Client: The target is the biotin/lipoyl-binding carrier protein from Saccharopolyspora sp. HNM0983: MAEEIRAEMVANVMSVSVTAGDRVGDGDALVLLESMKMEIPVLSEVSGTVAQVGVQAGDVVQEGDLIATVE

The starting antibody Fv, numbered sequentially along each chain, is: VH: QVQLQQSGAELVRPGTSVKVSCKASGYTFTKYLMEWIKQRPGQGLEWIGVIMPLFGETNYNEKFRVKATLTADKSSSTAYMQLSSLTSDDSAVYFCARINYRYWGQGTLVTVSA VL: DIVMTQAAPSVPVTPGESVSISCRSSKSLLFSDGIYLLFWFLQRPGQSPQVLIYRRSNLASGVPDRFSGSGSGTAFTLRISRVEAEDVGVYYCMQNFEVPFTFGSGTRLEIK

Computed backbone of the complex, before any changes:
Amino acid sequence: MAEEIRAEMVANVMSVSVTAGDRVGDGDALVLLESMKMEIPVLSEVSGTVAQVGVQAGDVVQEGDLIATVE
Amino acid sequence: QVQLQQSGAELVRPGTSVKVSCKASGYTFTKYLMEWIKQRPGQGLEWIGVIMPLFGETNYNEKFRVKATLTADKSSSTAYMQLSSLTSDDSAVYFCARINYRYWGQGTLVTVSA
Amino acid sequence: DIVMTQAAPSVPVTPGESVSISCRSSKSLLFSDGIYLLFWFLQRPGQSPQVLIYRRSNLASGVPDRFSGSGSGTAFTLRISRVEAEDVGVYYCMQNFEVPFTFGSGTRLEIK
């Protein structure tokens, strides 16, 4: 089953480090968020292949928004 | 279950320091920011600052930037707040809370007494 | 810093009635289309604060739907319908729009 990585806070998407088809390991950065004047990396919690990227730089995300799916 | 367990009450003398701990369990400690909040009796709530446990990066309310030092120990899943040069104005209950405030520690009473 | 004002320090209410608690910010809390960074908390005696409402109008998990939040710009309202004895405590608004995050002074709900 795919692991869904979702935003845990309201934030700006600063950059996206992956595209569909990329392989990632546990702890690899998927996106960089900005909130509270801090840059907050969102990391994969599993090793796998990126199936979907749900955000792009410049987006605003809120709690529950899909960032990426890793299979 | 997500739990934030804070260290016990402190009775300390003016001019000293105190370190309050907030031990996290039931979730991945490095995934979520941790915030600290002060409550003096009858005076409501004041935000102290935030720490990103993953890298130890912090941002402080300027009012507390000299008074408080926030740290995190990833190996023990514990956030700390040290208060320095204590005065009676520092007597309060101090809470840790995970970002978005769904989970709070139980509070730590600090009493500064001559 | 954004000043959060709760003009009423206390509100008495009869059980079963509805009540509204007001909060005003010194600056608009609109972050993006429809996203207002405003929280409401309840602190019962001897307890840690408990989130009731996030992003102005979203009900936190486990909070009864008789609680609701509304408002825009700089003026916000927490509404409690059919007040129960367990609703006694102090209600705080908080802005989460910019650091330092700041709280209102609180409104005590009293059953009488």
């Amino acid at each position: 089953m795919a692991e869904e990585i979702r935003a845990e806070m309201v934030a700006n998407v600063m950059s996206v480090s992956v595209t569909a088809g990329d392989r990632v390991g546990d702890g690899d950065a998927l996106v960089l968020l900005e909130s509270m004047k801090m840059e907050i990396p969102v990391l994969s919690e599993v090793s796998g292949t990126v199936a979907q990227v749900g955000v792009q730089a410049g987006d605003v995300v809120q709690e529950g928004d899909l960032i990426a799916t890793v299979e | 279950q997500v739990q934030l367990q804070q260290s016990g009450a402190e009775l300390v003398r003016p001019g000293t320091s105190v370190k309050v701990s907030c031990k996290a369990s039931g979730y991945t400690f490095t995934k979520y920011l941790m915030e600290w909040i002060k409550q003096r009796p009858g005076q409501g709530l004041e935000w102290i600052g935030v720490i990103m446990p993953l890298f130890g990066e912090t941002n402080y309310n300027e009012k507390f930037r000299v008074k408080a030092t926030l740290t995190a120990d990833k190996s023990s899943s514990t956030a700390y707040m040290q208060l320095s040069s204590l005065t009676s104005d520092d007597s309060a209950v101090y809470f840790c809370a995970r970002i978005n405030y769904r989970y709070w520690g139980q509070g730590t009473l600090v009493t500064v007494s001559a | 810093d954004i000043v959060m004002t709760q003009a009423a320090p206390s509100v008495p209410v009869t059980p079963g009635e509805s009540v509204s608690i007001s909060c005003r910010s010194s600056k608009s809390l609109l972050f993006s289309d429809g996203i207002y960074l405003l929280f409401w908390f309840l602190q019962r005696p001897g307890q840690s604060p408990q989130v009731l409402i996030y992003r102005r109008s979203n009900l936190a998990s486990g909070v009864p739907d008789r609680f609701s939040g509304s408002g825009s710009g700089t003026a916000f309202t927490l509404r409690i319908s059919r007040v129960e004895a367990e609703d006694v405590g102090v209600y705080y608004c908080m802005q989460n729009f910019e650091v330092p995050f700041t709280f209102g002074s609180g409104t005590r709900l009293e059953i009488k």

Consultant: Every structure and binding outcome here is computed rather than measured.

Client: With tyrosine in place of heavy Leu33, threonine in place of heavy Ile99 and leucine in place of heavy Asn100, would the antibody lose grip?

Consultant: Yes, its predicted grip loosens sharply. Originally, Leu33 rests against target Met36, Ile99 meets target Met9 and Met36, and Asn100 hydrogen-bonds to the backbone of target Glu8. The variant has no reliable placement, so the blame cannot be divided.

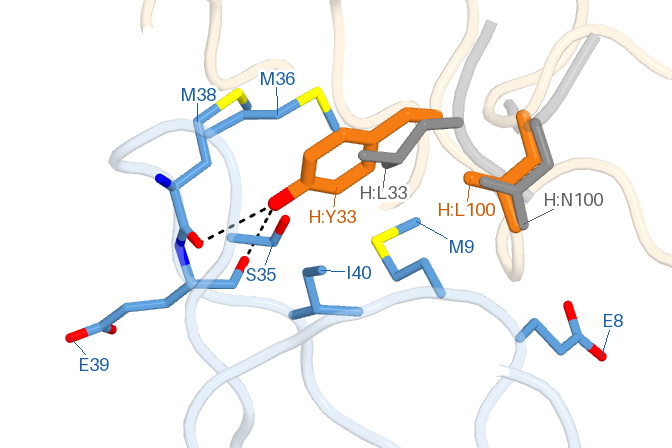
Tyrosine at heavy 33 and leucine at heavy 100 near target Glu8, Met9 and Met36, with old side chains gray, new ones orange and target residues blue. In every panel, a dashed line is a polar contact in that particular model; the discussion ignores those that don't recur across predictions.

Client: What's the outcome of threonine in place of heavy Glu57 and methionine in place of light Ile35?

Consultant: A large predicted reduction. In the starting design, Glu57 lies against target Met38 and Ile35 against target Val10. How the mutant sits is uncertain, and either mutation could be responsible.

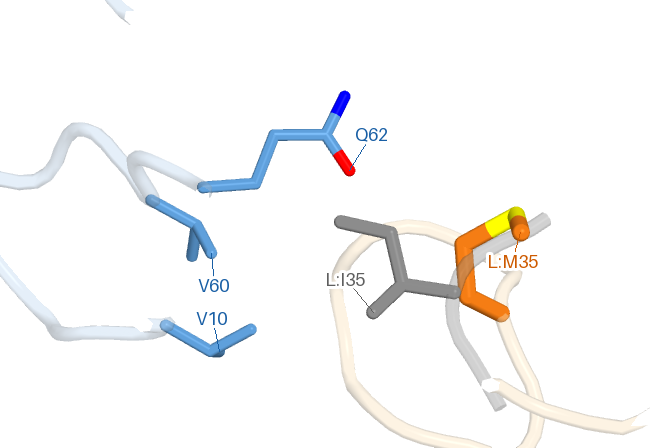
Methionine at light 35 near target Val10, Val60 and Gln62.

Client: With isoleucine in place of heavy Leu54 and proline in place of light Arg55, does binding match, exceed or fall short of the working design's?

Consultant: It falls short in the prediction. Ile54 only grazes target Leu43, which leucine contacted well. Pro55 keeps arginine's contact with target Val10 but cannot supply its hydrogen bond to target Gln62. New contacts, light Tyr54 with target Glu63 and light Arg56 with target Gln62, apparently fail to compensate.

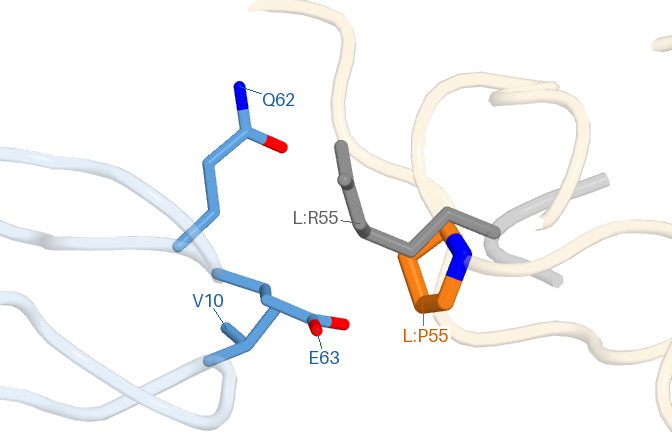
Proline at light 55 near target Val10, Gln62 and Glu63.

Client: What does histidine in place of heavy Asn100 do?

Consultant: It greatly weakens predicted binding, leaving no dependable model of the complex. Asparagine's compact amide in CDR-H3 hydrogen-bonds to the backbone of target Glu8. Histidine can also form hydrogen bonds, but its larger ring may not suit that geometry.

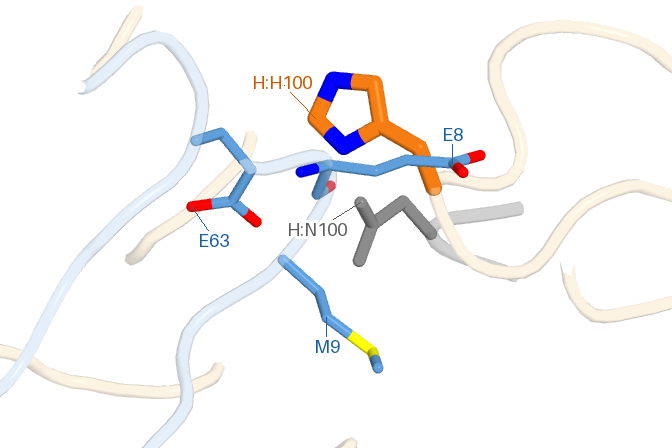
Histidine at heavy 100 near target Glu8, Met9 and Glu63.

Client: If the working design acquires only methionine in place of light Ile35, which way would binding move?

Consultant: Far downward, the prediction says, with the docking unresolved. This mutation alone could therefore account for the earlier pair's result. Both side chains are hydrophobic, so target Val10 may suit isoleucine's branched shape better than a long, flexible chain.

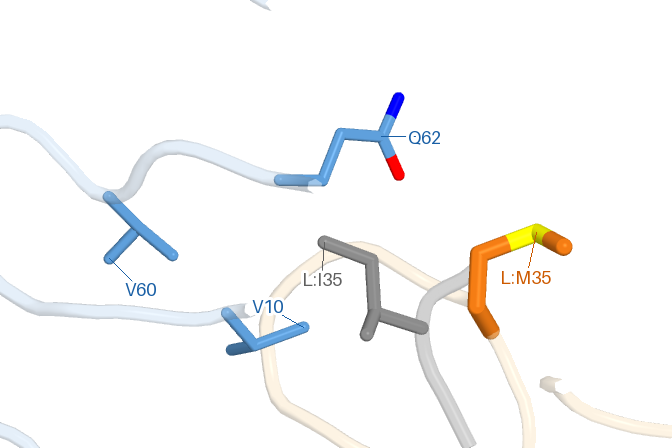
Methionine at light 35 beside target Val10, Val60 and Gln62.

Client: Would serine in place of heavy Leu54 loosen the grip?

Consultant: No, the predicted grip stays about the same. Serine gives up leucine's contact with target Leu43, and heavy Lys31 loses its salt bridge to target Glu45. Both seem dispensable in this setting, though the working design keeps leucine.

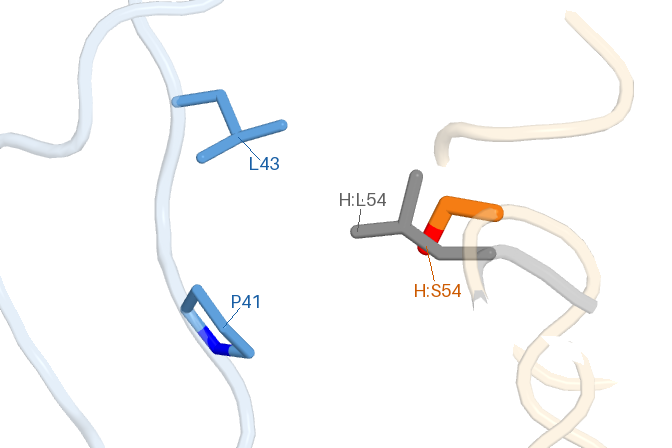
Serine at heavy 54 near target Pro41 and Leu43.

Client: What comes of leucine in place of heavy Val50, tyrosine in place of light Phe31 and aspartate in place of light Ser32?

Consultant: A reduction in predicted binding. Heavy position 50 shifts from target Met36 to Met38. Tyr31 keeps phenylalanine's contacts with target Val10 and Val60 and adds a hydrogen bond to target Asn12, while Asp32 mostly loses serine's contact with Val60. The extra hydrogen bond does not rescue the combination.

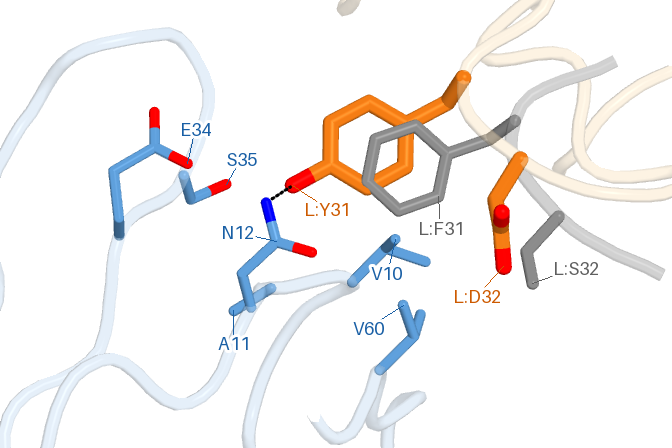
Tyrosine at light 31 and aspartate at light 32 near target Val10, Asn12 and Val60.

Client: How does threonine in place of heavy Glu57, with glutamine in place of heavy Ile99, compare with the working design?

Consultant: It exceeds it in predicted binding and becomes the working design. Thr57 only brushes target Met38, and Gln99 trades isoleucine's contacts with target Met9 and Met36 for a faint touch on Glu8 and Met9. Heavy Lys31 lies less closely against target Glu45, but heavy Tyr32 gains a hydrogen bond to target Glu8. That bond may help, as may removing a negative charge facing an acidic target. Neither mutation can take sole credit.

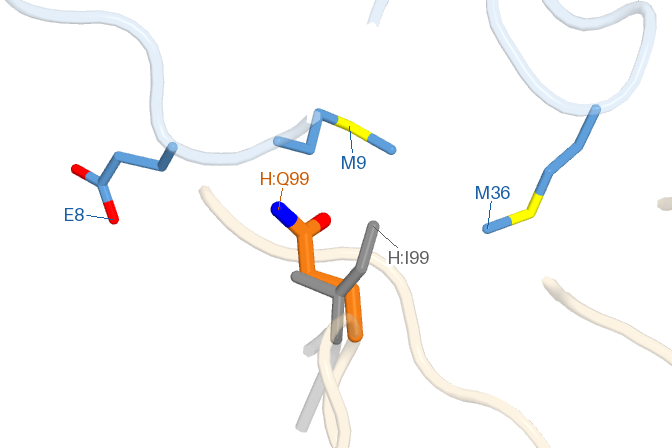
Glutamine at heavy 99 near target Glu8, Met9 and Met36.

Client: What happens with phenylalanine in place of heavy Tyr32, alanine in place of light Leu37 and arginine in place of light Tyr54?

Consultant: Predicted binding weakens greatly, and no trustworthy arrangement emerges. Phenylalanine lacks the hydroxyl for bonding to target Glu8, and alanine offers less surface than leucine to target Val10. Tyr54, a framework residue, only skimmed target Glu63. Any of these changes could contribute.

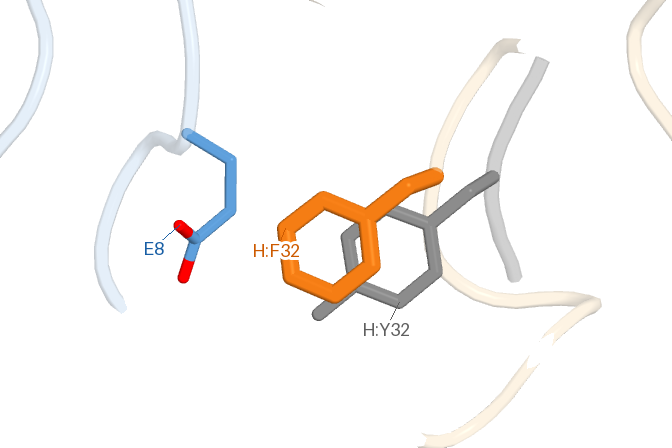
Phenylalanine at heavy 32 near target Glu8.

Client: Suppose the working design takes leucine in place of heavy Phe55. Where does binding go?

Consultant: Upward, as modelled, and the mutation is carried forward. Leucine keeps the ring's contact with target Pro41, and neighbouring heavy Leu54 regains contact with target Leu43. A smaller hydrophobic side chain probably lets CDR-H2 settle better against this strand.

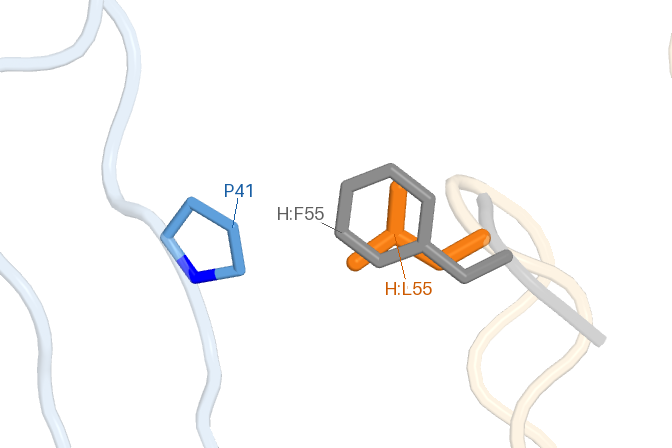
Leucine at heavy 55 beside target Pro41.

Client: Would arginine in place of heavy Asn100 and tyrosine in place of light Arg55 cost any grip?

Consultant: Yes, a great deal of predicted grip. By now Asn100 hydrogen-bonds to target Glu63 as well as the Glu8 backbone, while Arg55 bonds to target Gln62 and forms a salt bridge with Glu63. Arg100 takes over that bridge but loses the backbone bond, and Tyr55 keeps only the contact with target Val10. Light Ile35 also leaves Val10, while heavy Lys31 reaches target Glu8. Relocating the positive charge seems a poor substitute for the original network.

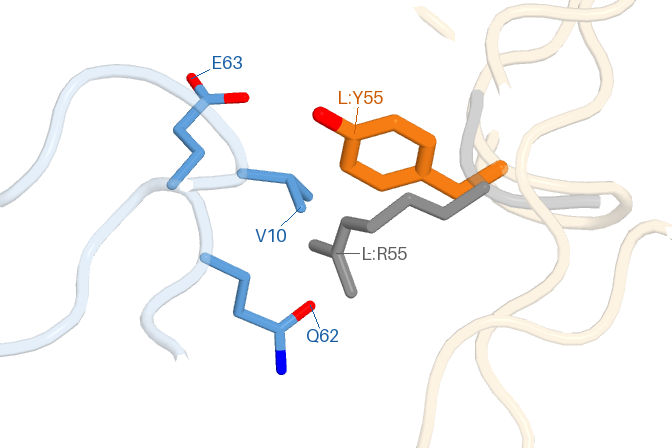
Tyrosine at light 55 near target Val10, Gln62 and Glu63.

Client: What's the result of isoleucine in place of heavy Asn59, lysine in place of light Tyr54 and isoleucine in place of light Phe101?

Consultant: A predicted reduction. Ile59 touches target Lys37 and Met38 but loses asparagine's hydrogen bond to the target Met36 backbone. Lys54 turns a contact with target Glu63 into a salt bridge, and Ile101 still meets Met36. However, heavy Leu33 and Val50 both leave Met36, with Leu33 moving to target Met38 and Ile40, and heavy Met52 leaves Ile40. The looser hold around Met36 may outweigh the new bridge.

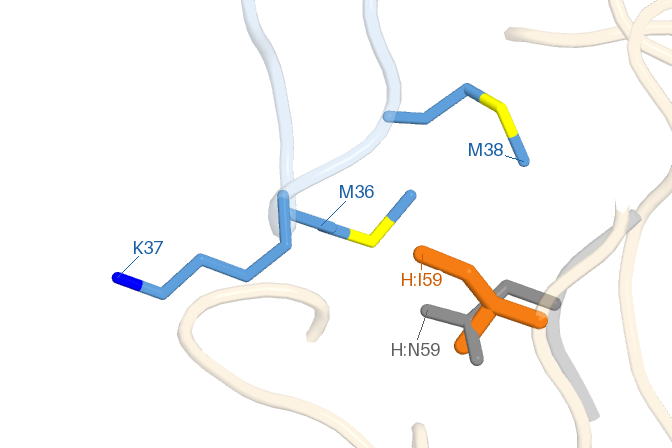
Isoleucine at heavy 59 near target Met36, Lys37 and Met38.

Client: Does glutamine in place of heavy Leu33, with glutamate in place of heavy Gln99, keep pace with the working design?

Consultant: It falls far short in the prediction, with no credible binding position. Leu33 sits against target Met9 and Met36, where a polar amide would plausibly fit poorly. Gln99 lies just within reach of target Glu8, which could repel a glutamate.

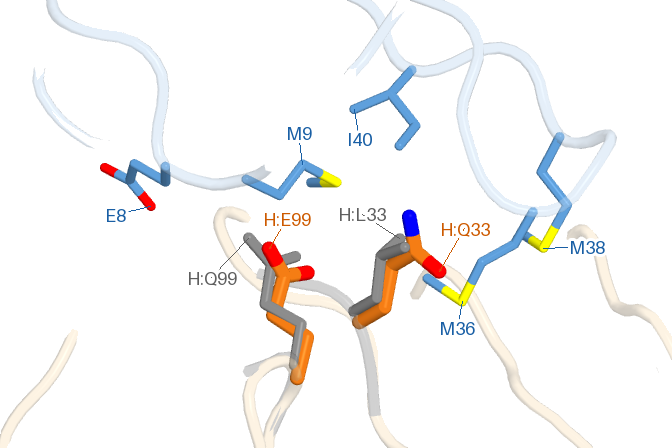
Glutamine at heavy 33 and glutamate at heavy 99 near target Glu8, Met9 and Met36.

Client: What do leucine in place of heavy Met52, glutamate in place of light Asp33 and glycine in place of light Asn96 do?

Consultant: They strengthen predicted binding, and all three join the working design. Met52 lay against target Met38, Ile40 and Pro41; leucine only skims that stretch, while heavy Leu33 gains contact with Ile40. Neither light position touches the target consistently, before or after. Subtle repacking is possible, but the contacts do not really explain the gain.

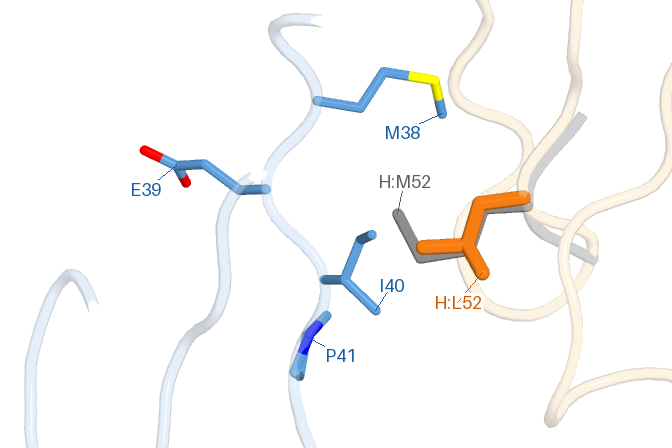
Leucine at heavy 52 near target Met38, Glu39, Ile40 and Pro41.

Client: Given asparagine in place of heavy Lys31 and serine in place of heavy Thr57, which way does binding move?

Consultant: Downward, according to the prediction. Lys31 now forms salt bridges with target Glu8 and Glu45, whereas neutral asparagine only hydrogen-bonds to Glu45. Serine, like threonine, scarcely reaches target Met38. Lost charge pairing is the likelier cause, though it is not isolated.

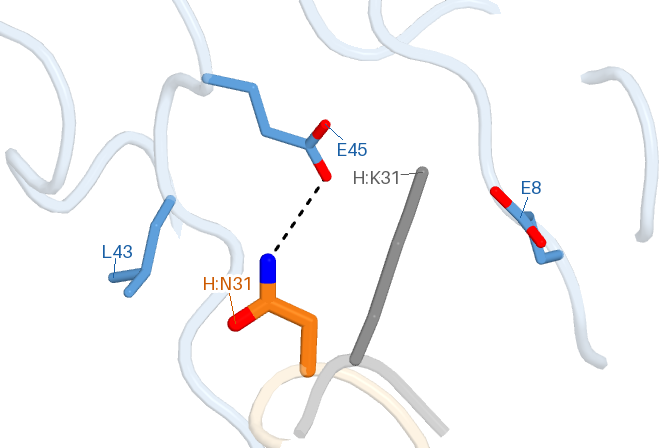
Asparagine at heavy 31 near target Glu8, Leu43 and Glu45.

Client: Would the grip slacken with aspartate in place of heavy Leu33 and asparagine in place of heavy Leu54?

Consultant: Yes, the predicted grip loosens severely, and the placement becomes uncertain. Leu33 nestles among target Met9, Met36 and Ile40, and Leu54 meets target Pro41 and Leu43. Since heavy 54 tolerated serine earlier, I suspect mainly the cost of putting a charge among hydrophobic side chains at heavy 33.

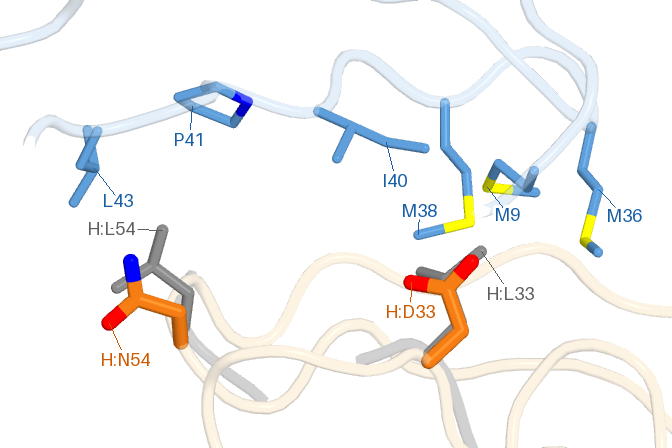
Aspartate at heavy 33 and asparagine at heavy 54, overlaid on the working design's pose, near target Met9, Met36, Ile40, Pro41 and Leu43.

Client: What's the outcome of glycine in place of light Arg55?

Consultant: A reduction in computed binding. Glycine loses arginine's contact with target Val10, its hydrogen bond to target Gln62 and its salt bridge to target Glu63. Light Tyr54 also leaves Glu63, and a new bridge from heavy Arg102 to that glutamate does not make up the difference. As the proline and tyrosine designs suggested, arginine's reach and polar tip both seem useful here.

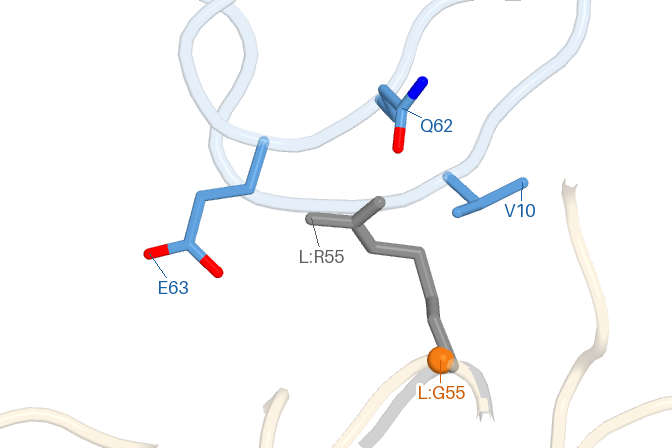
Glycine at light 55 near target Val10, Gln62 and Glu63.

Client: With phenylalanine in place of light Tyr54 and leucine in place of light Phe101, is binding retained, exceeded or reduced?

Consultant: It is roughly retained in the prediction, and the working design stays as it is. Phe54 still rests against target Glu63, so the hydroxyl appears unnecessary. Leu101 preserves the contact with target Met36, although heavy Leu33 loses its own.

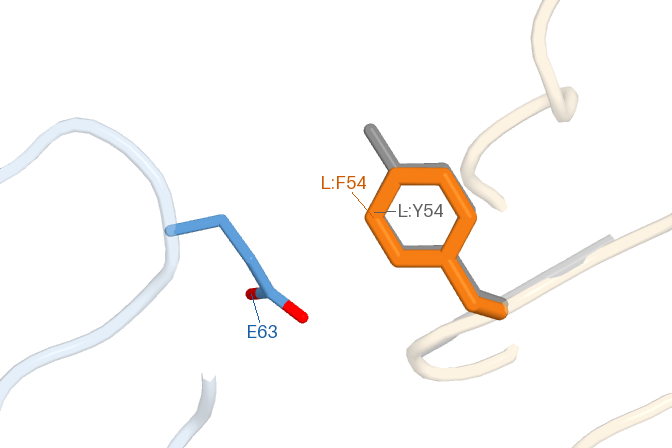
Phenylalanine at light 54 beside target Glu63.

Client: Which design is best overall?

Consultant: The one carrying heavy Leu52, Leu55, Thr57 and Gln99 with light Glu33 and Gly96. It has a confidently modelled interface and is predicted to bind far better than the start: VH: QVQLQQSGAELVRPGTSVKVSCKASGYTFTKYLMEWIKQRPGQGLEWIGVILPLLGTTNYNEKFRVKATLTADKSSSTAYMQLSSLTSDDSAVYFCARQNYRYWGQGTLVTVSA VL: DIVMTQAAPSVPVTPGESVSISCRSSKSLLFSEGIYLLFWFLQRPGQSPQVLIYRRSNLASGVPDRFSGSGSGTAFTLRISRVEAEDVGVYYCMQGFEVPFTFGSGTRLEIK

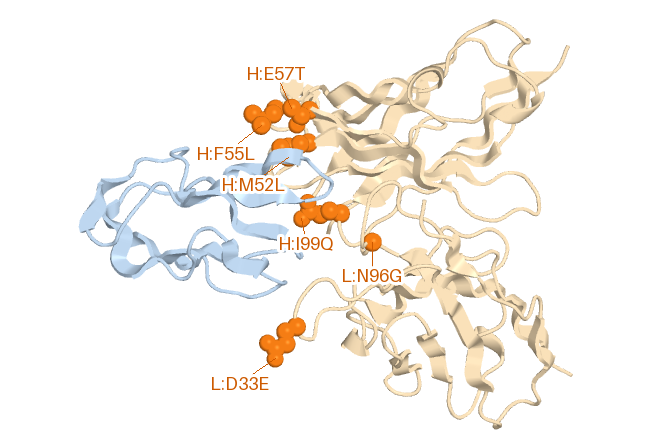
The final complex, with the target pale blue, the binder pale orange and side chains that differ from the start as orange spheres.

Client: What does this target want from a binder?

Consultant: The predictions favor hydrophobic side chains of the right shape over its nonpolar patches. Heavy Leu33 and Val50 and light Val99 and Phe101 surround target Met36. Light Phe31, Ile35 and Leu37 cover target Val10, and leucine suits target Pro41 better than phenylalanine at heavy 55.

They also favor well-placed polar partners: heavy Asn100 and Asn59 for the target's backbone at Glu8 and Met36, heavy Tyr32 for target Glu8, heavy Lys31 for target Glu8 and Glu45, and light Arg55 for target Gln62 and Glu63. Heavy 54 tolerates serine, and light 54 and 101 accept conservative swaps.

The clearest things to avoid are histidine at heavy 100, methionine at light 35 and glycine at light 55, each of which lowers predicted binding alone. Polar or charged residues at heavy 33 also look unfavorable, though they appear only alongside other mutations. A new salt bridge or hydrogen bond is no assurance of a predicted gain when existing contacts are lost in exchange.